Mutating a minibinder against a STAS domain-containing protein

The target is a STAS domain-containing protein from Candidatus Marinimicrobia.

Target sequence: MVDFPFSLVKLDDVIVLRIGGYLDRRGIKHLREILLENYADIETPIVVNFSNGEPNSLLVAVFFEILDIRNKDLKKIAFTNLDEPVRRALEATGILSFCTVYVSEAEARGMNR

Starting binder sequence: MSDEYYISLLIPIFSKFYNPKDKTEETLELYFKDLRAIKKEMSIDDFYDLMVIAFERYMEKIDAEQ

Predicted starting complex, target first:
């Protein structure tokens, strides 16, 4: 059984995506499938937690896939626990111009309210 | 079409996300529309390969301009 380095959990009114390691192409495609099947058309906010994520060239694909899937309400997409390499990649993509960065998951979980 | 052709289309799209016309969802949708037009010309695996190459070149361009 394949174990990808991310998890999606629904907590109260927020979906938390925790990225815990290196996301290769298989991981990106699997994440895309889960998001398309379950979250593409709902208004529930998504919090992306990179606390255990590793920087790599595929982070660009992850960022744009998340935005593409949720492009109709980007104010309900937030990021938290960005270390410096991931933060720099997000800044270069322009993602931070459209999304919110919180210091913790707890703060982000109140965003829908 | 060649990989270099699509890379040459992707790099300006990254620039648009970086310095958007405005921060509206309408503007973002226009940029994603351009991105999706490229994505549907190839397999998803090929698209990811080109996105990585194009973004790496885009980052080198930005770093060189500092």
């Amino acid at each position: 059984m394949v174990d990808f380095p991310f998890s999606l959990v629904k907590l109260d009114d927020v979906i938390v995506l925790r990225i815990g390691g290196y996301l290769d192409r298989r991981g990106i495609k699997h994440l895309r499938e889960i998001l398309l099947e379950n979250y593409a058309d709902i208004e529930t906010p998504i919090v992306v937690n990179f606390s255990n994520g590793e920087p790599n060239s595929l982070l660009v694909a992850v960022f744009f896939e998340i935005l593409d899937i949720r492009n109709k309400d980007l104010k309900k997409i937030a990021f938290t626990n960005l270390d410096e390499p991931v933060r720099r990649a997000l800044e270069a993509t322009g993602i931070l111009s459209f999304c919110t960065v919180y210091v913790s998951e707890a703060e982000a979980r109140g965003m829908n309210r | 079409m060649s990989d270099e052709y699509y890379i040459s289309l992707l790099i300006p799209i990254f620039s648009k996300f970086y310095n958007p016309k405005d921060k509206t969802e309408e503007t973002l949708e226009l940029y994603f529309k351009d991105l999706r037009a490229i994505k549907k010309e190839m397999s998803i695996d090929d698209f990811y390969d080109l996105m990585v190459i194009a973004f790496e070149r885009y980052m080198e361009k930005i770093d060189a301009e500092q």

Nothing here was measured: every structure and every outcome is a computed prediction.

Is Tyr48Trp, in the binder's third helix, predicted to weaken or strengthen association with the target?

Prediction: It weakens it. Tyr48 rests against the target's Ile28, Lys29 and Ala61, whereas the mutant cannot be placed with confidence. The larger ring may be hard to accommodate in this setting. The starting design remains the incumbent, the best so far.

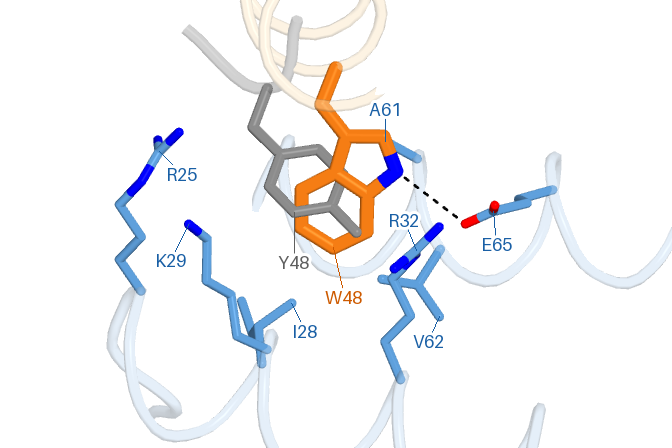
Tyr48Trp near the target's Ile28, Lys29 and Ala61, with the old side chain gray, the new one orange and target residues blue. Here and below, any dashes link polar atoms that lie close in one sampled model; some don't hold up in repeat predictions, and the text doesn't count them.

Would you expect Val52Tyr, one turn further along, to make a better or a worse binder?

Prediction: A worse binder. Val52 touches the target's Ser57 and Leu58, and with tyrosine no reliable pose emerges. Perhaps there is too little room for a ring.

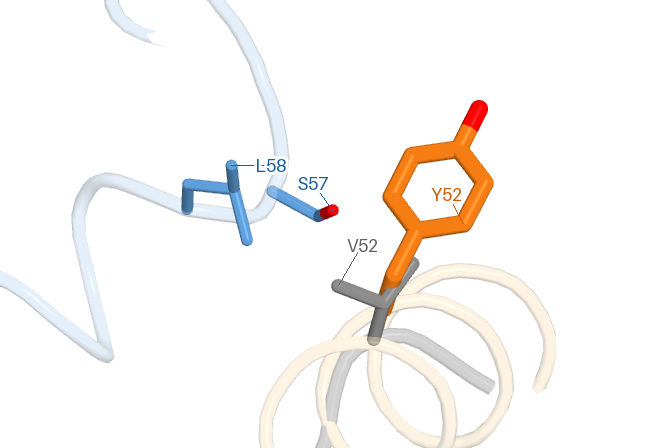
Val52Tyr beside the target's Ser57 and Leu58.

Should Ile62Leu, late in the third helix, count as a predicted gain in binding?

Prediction: No, binding is about level. Leucine reaches the target's Ala92, where isoleucine had no steady partner, but the binder's Phe14 loses the target's Val60. The changes may cancel, and the incumbent stays.

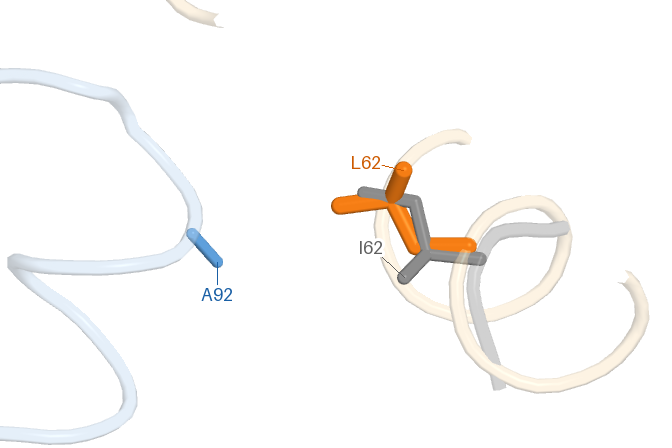
Ile62Leu beside the target's Ala92.

Does Lys23Ile, in the loop after the binder's first helix, weaken or strengthen the modelled association?

Prediction: It weakens it greatly. Lys23 lies against the target's Ser97, and the mutant has no dependable placement. A branched, greasy side chain may suit this loop poorly.

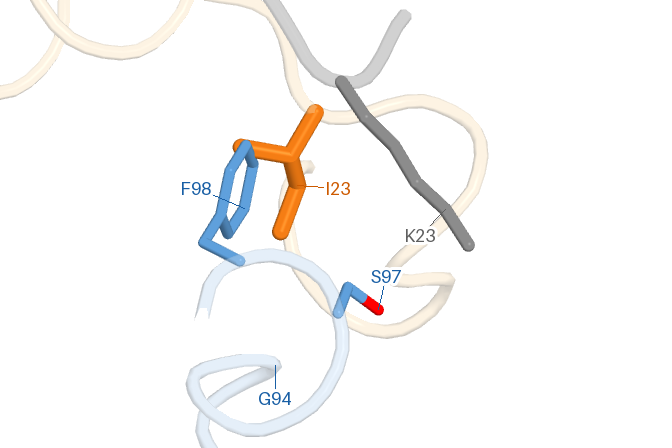
Lys23Ile, laid onto the earlier pose, near the target's Gly94, Ser97 and Phe98.

Do Tyr18Lys, Tyr48Trp and Phe55Tyr together make a better or a worse predicted binder?

Prediction: A better binder. In the first helix, position 18 trades contact with the target's Ala92 for a touch on Gly94 and a hydrogen bond to the Glu91 backbone. Trp48 keeps the tyrosine's partners and adds the target's Arg25, Arg32 and Glu65, while Tyr55 keeps Val60 and Thr93 but loses Ala92. Tryptophan alone lost ground, so its effect seems to depend on its company, and no single replacement earns the credit. All three enter the incumbent.

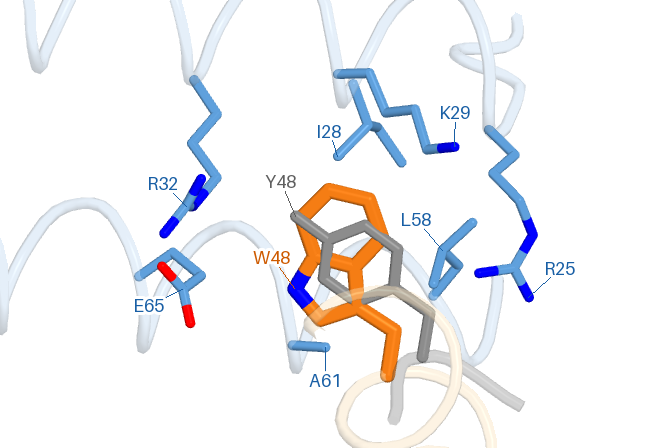
Tyr48Trp, one of the three replacements, among the target's Arg25, Ile28, Lys29 and Arg32.

Should Leu28Val, Phe32Trp and Arg36Ser, all in the second helix, be expected to gain binding together?

Prediction: No, they lose a great deal. In the incumbent, Leu28 meets the target's Leu74 and Phe98, Phe32 covers Phe64, Leu67 and Asp68, and Arg36 forms a salt bridge with Asp68. The mutant finds no convincing pose, and we cannot apportion the blame.

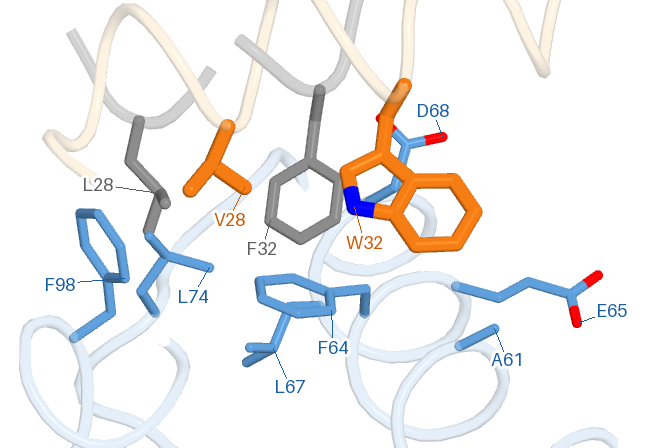
Phe32Trp and Leu28Val near the target's Phe64, Leu67, Leu74 and Phe98.

Is Phe14Val, in the first helix, predicted to weaken or strengthen the association?

Prediction: It weakens it sharply. Phe14 sits against the target's Phe64 and Thr93, and with valine the binder's position becomes uncertain. Valine probably lacks the reach and flat surface of the ring.

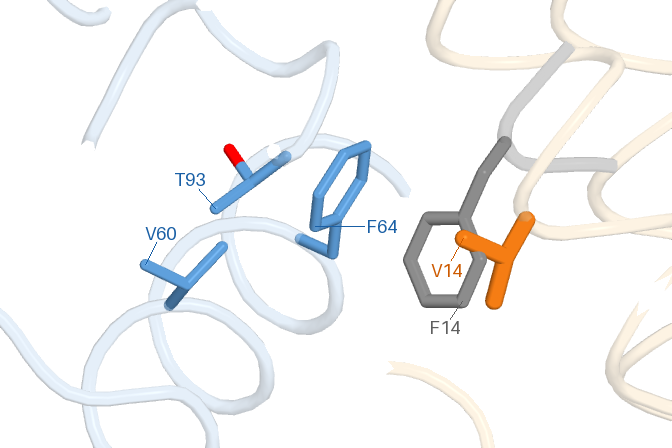
Phe14Val near the target's Val60, Phe64 and Thr93.

Would you expect Glu25Leu, early in the second helix, to give a better or a worse binder?

Prediction: A far worse binder. Glu25 lies near the like-charged Asp73 of the target, so removing its charge might seem helpful, yet the mutant yields no trustworthy pose. The contacts do not explain this.

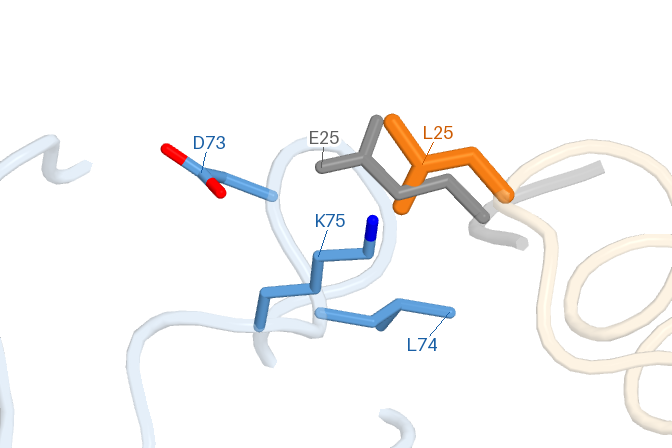
Glu25Leu, laid onto the earlier pose, near the target's Asp73, Leu74 and Lys75.

Should Phe32Gln be considered a predicted gain-of-binding mutant?

Prediction: No, it loses heavily. Glutamine gives up the target's Phe64 and only grazes Leu67, Asp68 and Asn71, while the binder's Phe17 also lets go of Phe64. A polar amide appears a poor cover for this largely hydrophobic patch.

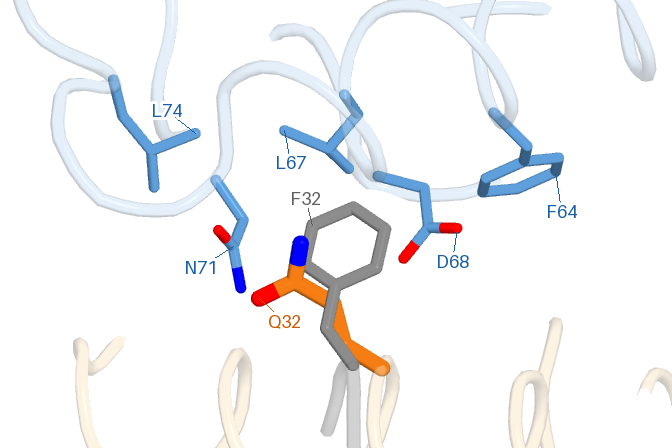
Phe32Gln near the target's Phe64, Leu67, Asp68 and Asn71.

Does Val52Asp weaken or strengthen the computed association?

Prediction: It strengthens it greatly. Aspartate gives up the target's Leu58 but stays against Ser57 and now hydrogen-bonds to it. A short polar side chain plausibly suits the serine, offering a bond that valine's side chain cannot. This mutant becomes the incumbent.

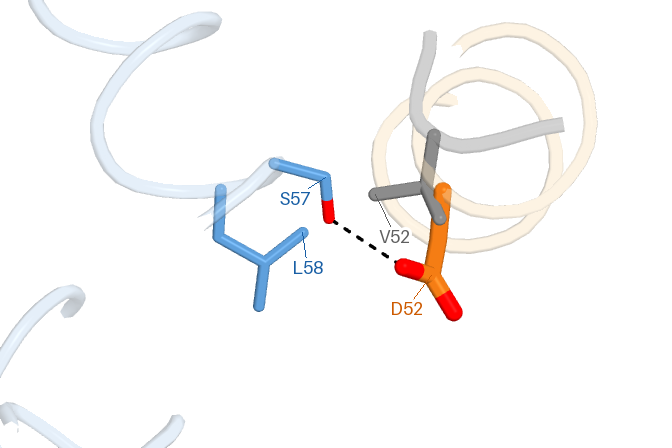
Val52Asp beside the target's Ser57 and Leu58.

Does Asp52Ser then make a better or a worse predicted binder?

Prediction: A worse binder. Serine keeps the hydrogen bond to the target's Ser57 but no longer nestles against it. The bond alone seems insufficient, so aspartate's fit or charge may matter too.

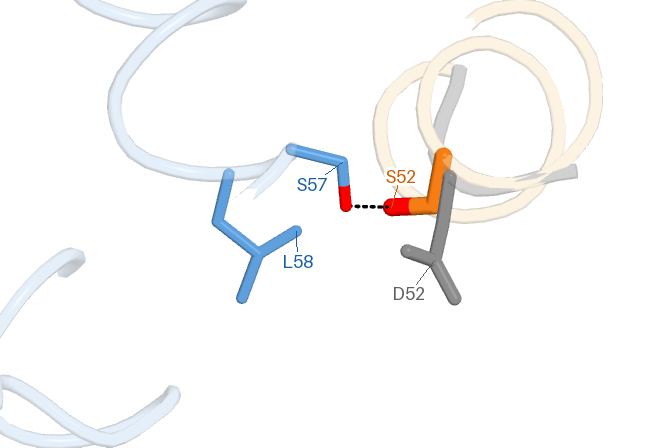
Asp52Ser beside the target's Ser57 and Leu58.

Should Phe32Val be expected to gain binding?

Prediction: No, it loses a great deal. Phe32 spans the target's Phe64, Leu67, Asp68 and Asn71, whereas valine merely brushes Phe64 and Asp68. The binder's Phe14 and Phe17 also lose the target's Phe64. Taken with the glutamine result, this suggests that the site needs size as well as hydrophobicity.

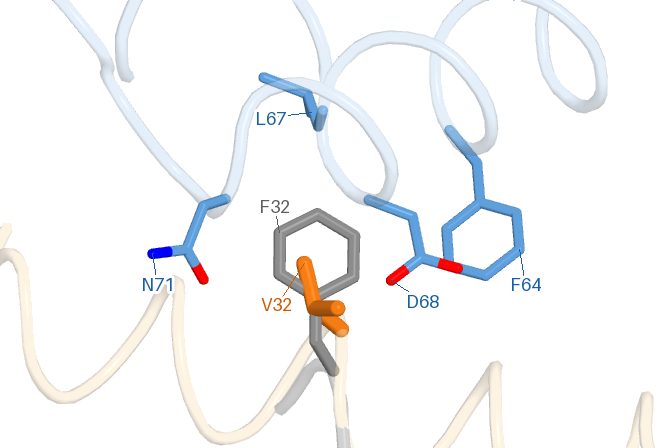
Phe32Val near the target's Phe64, Leu67, Asp68 and Asn71.

Are Lys23Met, Phe32Leu and Trp48Met together predicted to weaken or strengthen the association?

Prediction: They weaken it severely. The mutant gives up lysine, which hydrogen-bonds to the target's Ser97 backbone, and two broad rings, one over the target's Phe64 and one over Ile28 and Lys29. It cannot be positioned reliably, and any of the three could be responsible.

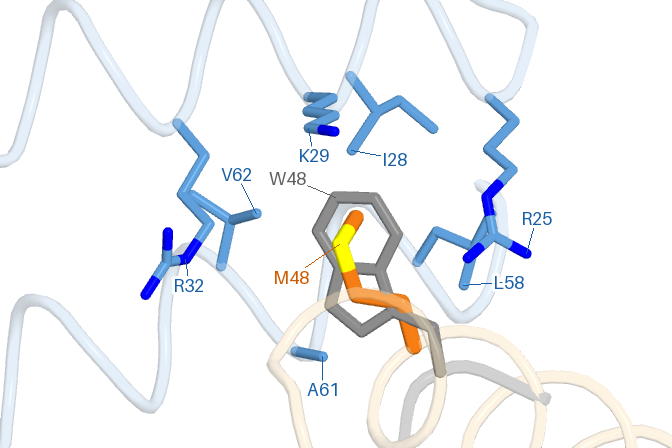
Trp48Met, one of the three replacements, near the target's Arg25, Ile28, Lys29 and Arg32.

Would you expect Asp45Glu, early in the third helix, to make a better or a worse binder?

Prediction: Neither; it stays comparable. Both acids form a salt bridge and a backbone hydrogen bond with the target's Arg25, whose flexible side chain presumably absorbs the extra length. The incumbent keeps aspartate.

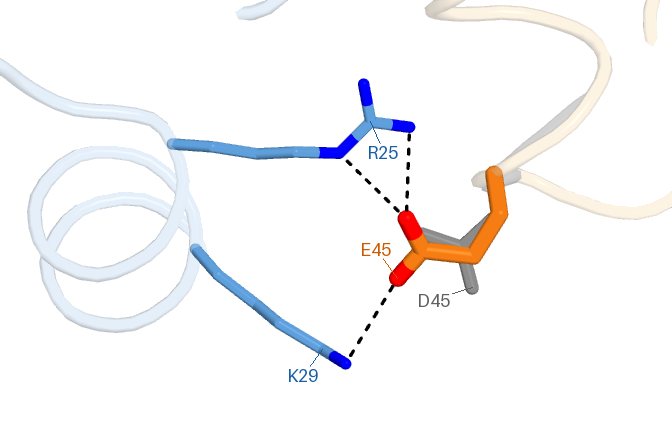
Asp45Glu near the target's Arg25 and Lys29.

Should Asp49Lys, a turn further on, count as a predicted gain in binding?

Prediction: No, it loses binding. The salt bridge to the target's Arg25 disappears, and lysine finds no lasting partner. Bringing a positive charge to this basic patch is the likely cost.

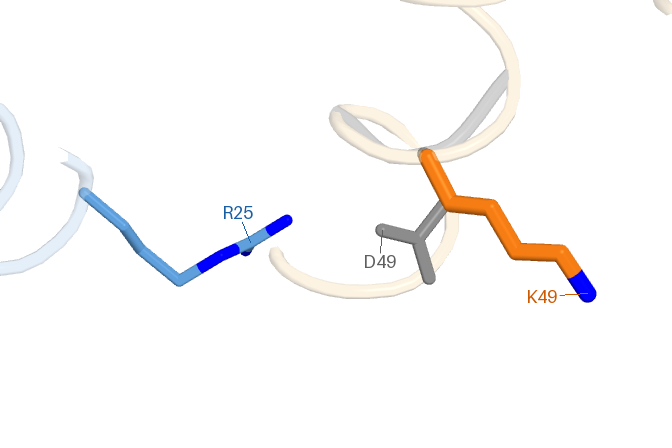
Asp49Lys near the target's Arg25.

Do Phe17Met, Lys18Arg and Trp48Asp together weaken or strengthen the modelled association?

Prediction: They do neither. Met17 keeps the target's Gly94 and Phe98 but loses Phe64, and Arg18 keeps Ala92 but loses a backbone hydrogen bond with Ser97. Asp48 exchanges most of the tryptophan's broad contact for salt bridges to the target's Arg25 and Arg32. Charge pairing may offset the lost surface, though the effects cannot be separated. The incumbent stands.

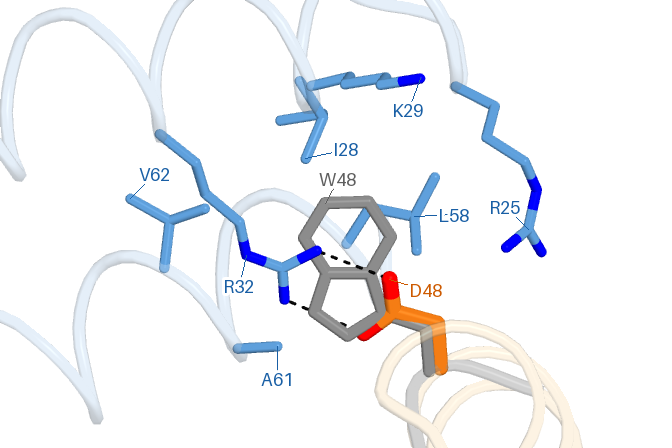
Trp48Asp, one of the three replacements, near the target's Arg25, Arg32 and Leu58.

Do Phe14Leu, Lys23Arg and Glu29Ser together make a better or a worse predicted binder?

Prediction: A far worse binder. The pose shifts, with Leu14 losing the target's Phe64 and Thr93, and Ser29, in the second helix, losing glutamate's hydrogen bond to the target's Asn71. Arg23 leaves the target's Ser97 and Phe98 to bond with the backbone of Glu91 and Ala92. Those new bonds apparently do not compensate, but no one replacement can be singled out.

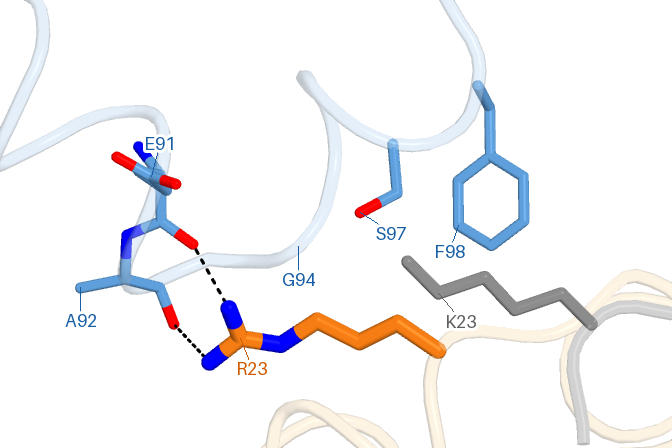
Lys23Arg, with the old binder laid onto the mutant's pose, near the target's Glu91, Ala92, Ser97 and Phe98.

Should Leu35Ala, in the second helix, be expected to gain binding?

Prediction: No, it loses heavily. Leu35 only skims the target's Phe64, yet the mutant has no credible pose. So faint a contact hardly explains the loss; leucine may instead help hold the binder's own helices together.

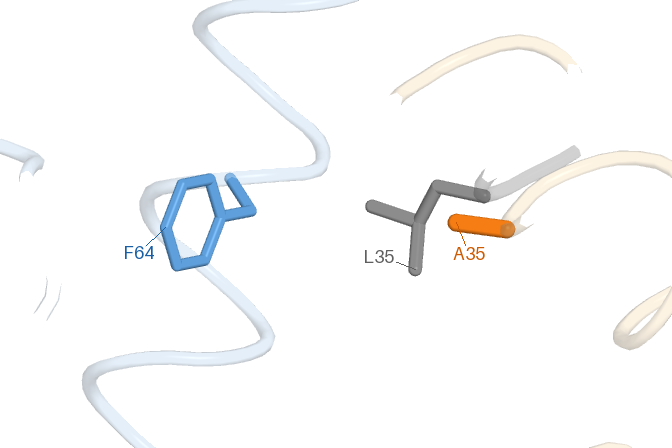
Leu35Ala, laid onto the earlier pose, near the target's Phe64.

Is Met51Phe, in the third helix, predicted to weaken or strengthen the association?

Prediction: It strengthens it. Methionine touches only the target's Ala61, while phenylalanine also reaches Ser57, Val60 and Phe64. The ring probably fills this mostly hydrophobic surface more fully, and the mutant becomes the incumbent.

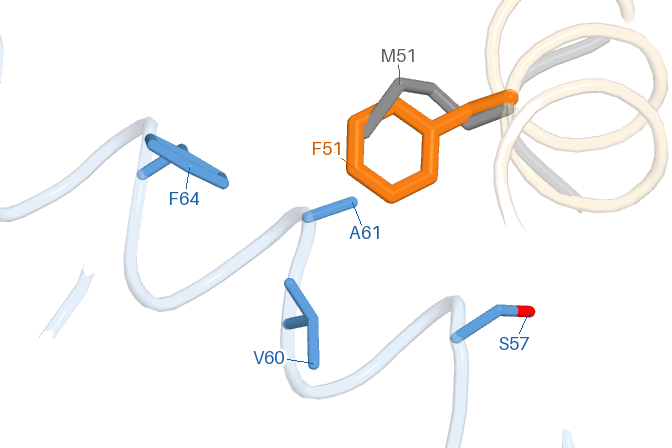
Met51Phe among the target's Ser57, Val60, Ala61 and Phe64.

The best design overall carries Tyr18Lys, Tyr48Trp, Met51Phe, Val52Asp and Phe55Tyr. It is predicted to bind far better than the starting design, with a confidently modelled interface.

Final binder sequence: MSDEYYISLLIPIFSKFKNPKDKTEETLELYFKDLRAIKKEMSIDDFWDLFDIAYERYMEKIDAEQ

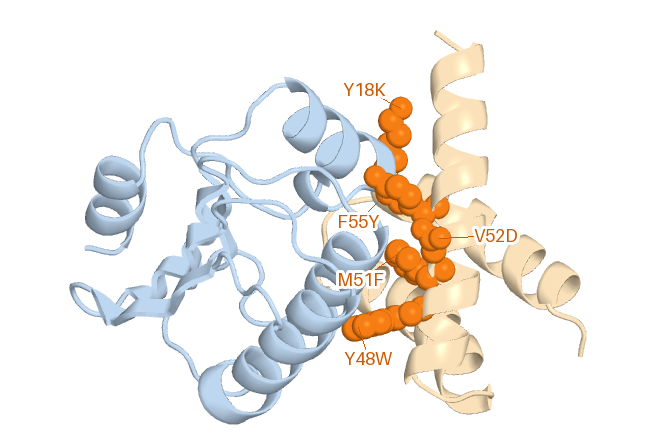
The final complex, with the target pale blue, the binder pale orange and the side chains that differ from the start as orange spheres.

What, then, does this target want? The predictions favor aromatic cover around its Phe64, supplied by phenylalanines at binder positions 14, 32 and 51, with Phe17 alongside. For the target's Ser57, they favor aspartate at binder position 52 over valine or serine. Facing the target's Arg25, they favor acids at binder positions 45 and 49, with either length tolerated at 45. Binder position 48 depends on context: tryptophan serves in the best design but loses ground when introduced alone, and aspartate holds level in one combination.

The predictions also favor keeping the binder's Lys23 beside the target's Ser97 and Phe98, and keeping its Glu25 and Leu35, although their contacts reveal little of their worth. They argue against shrinking the binder's rings at 14 and 32, placing a bulky ring at 52, or turning a positive charge toward the target's Arg25.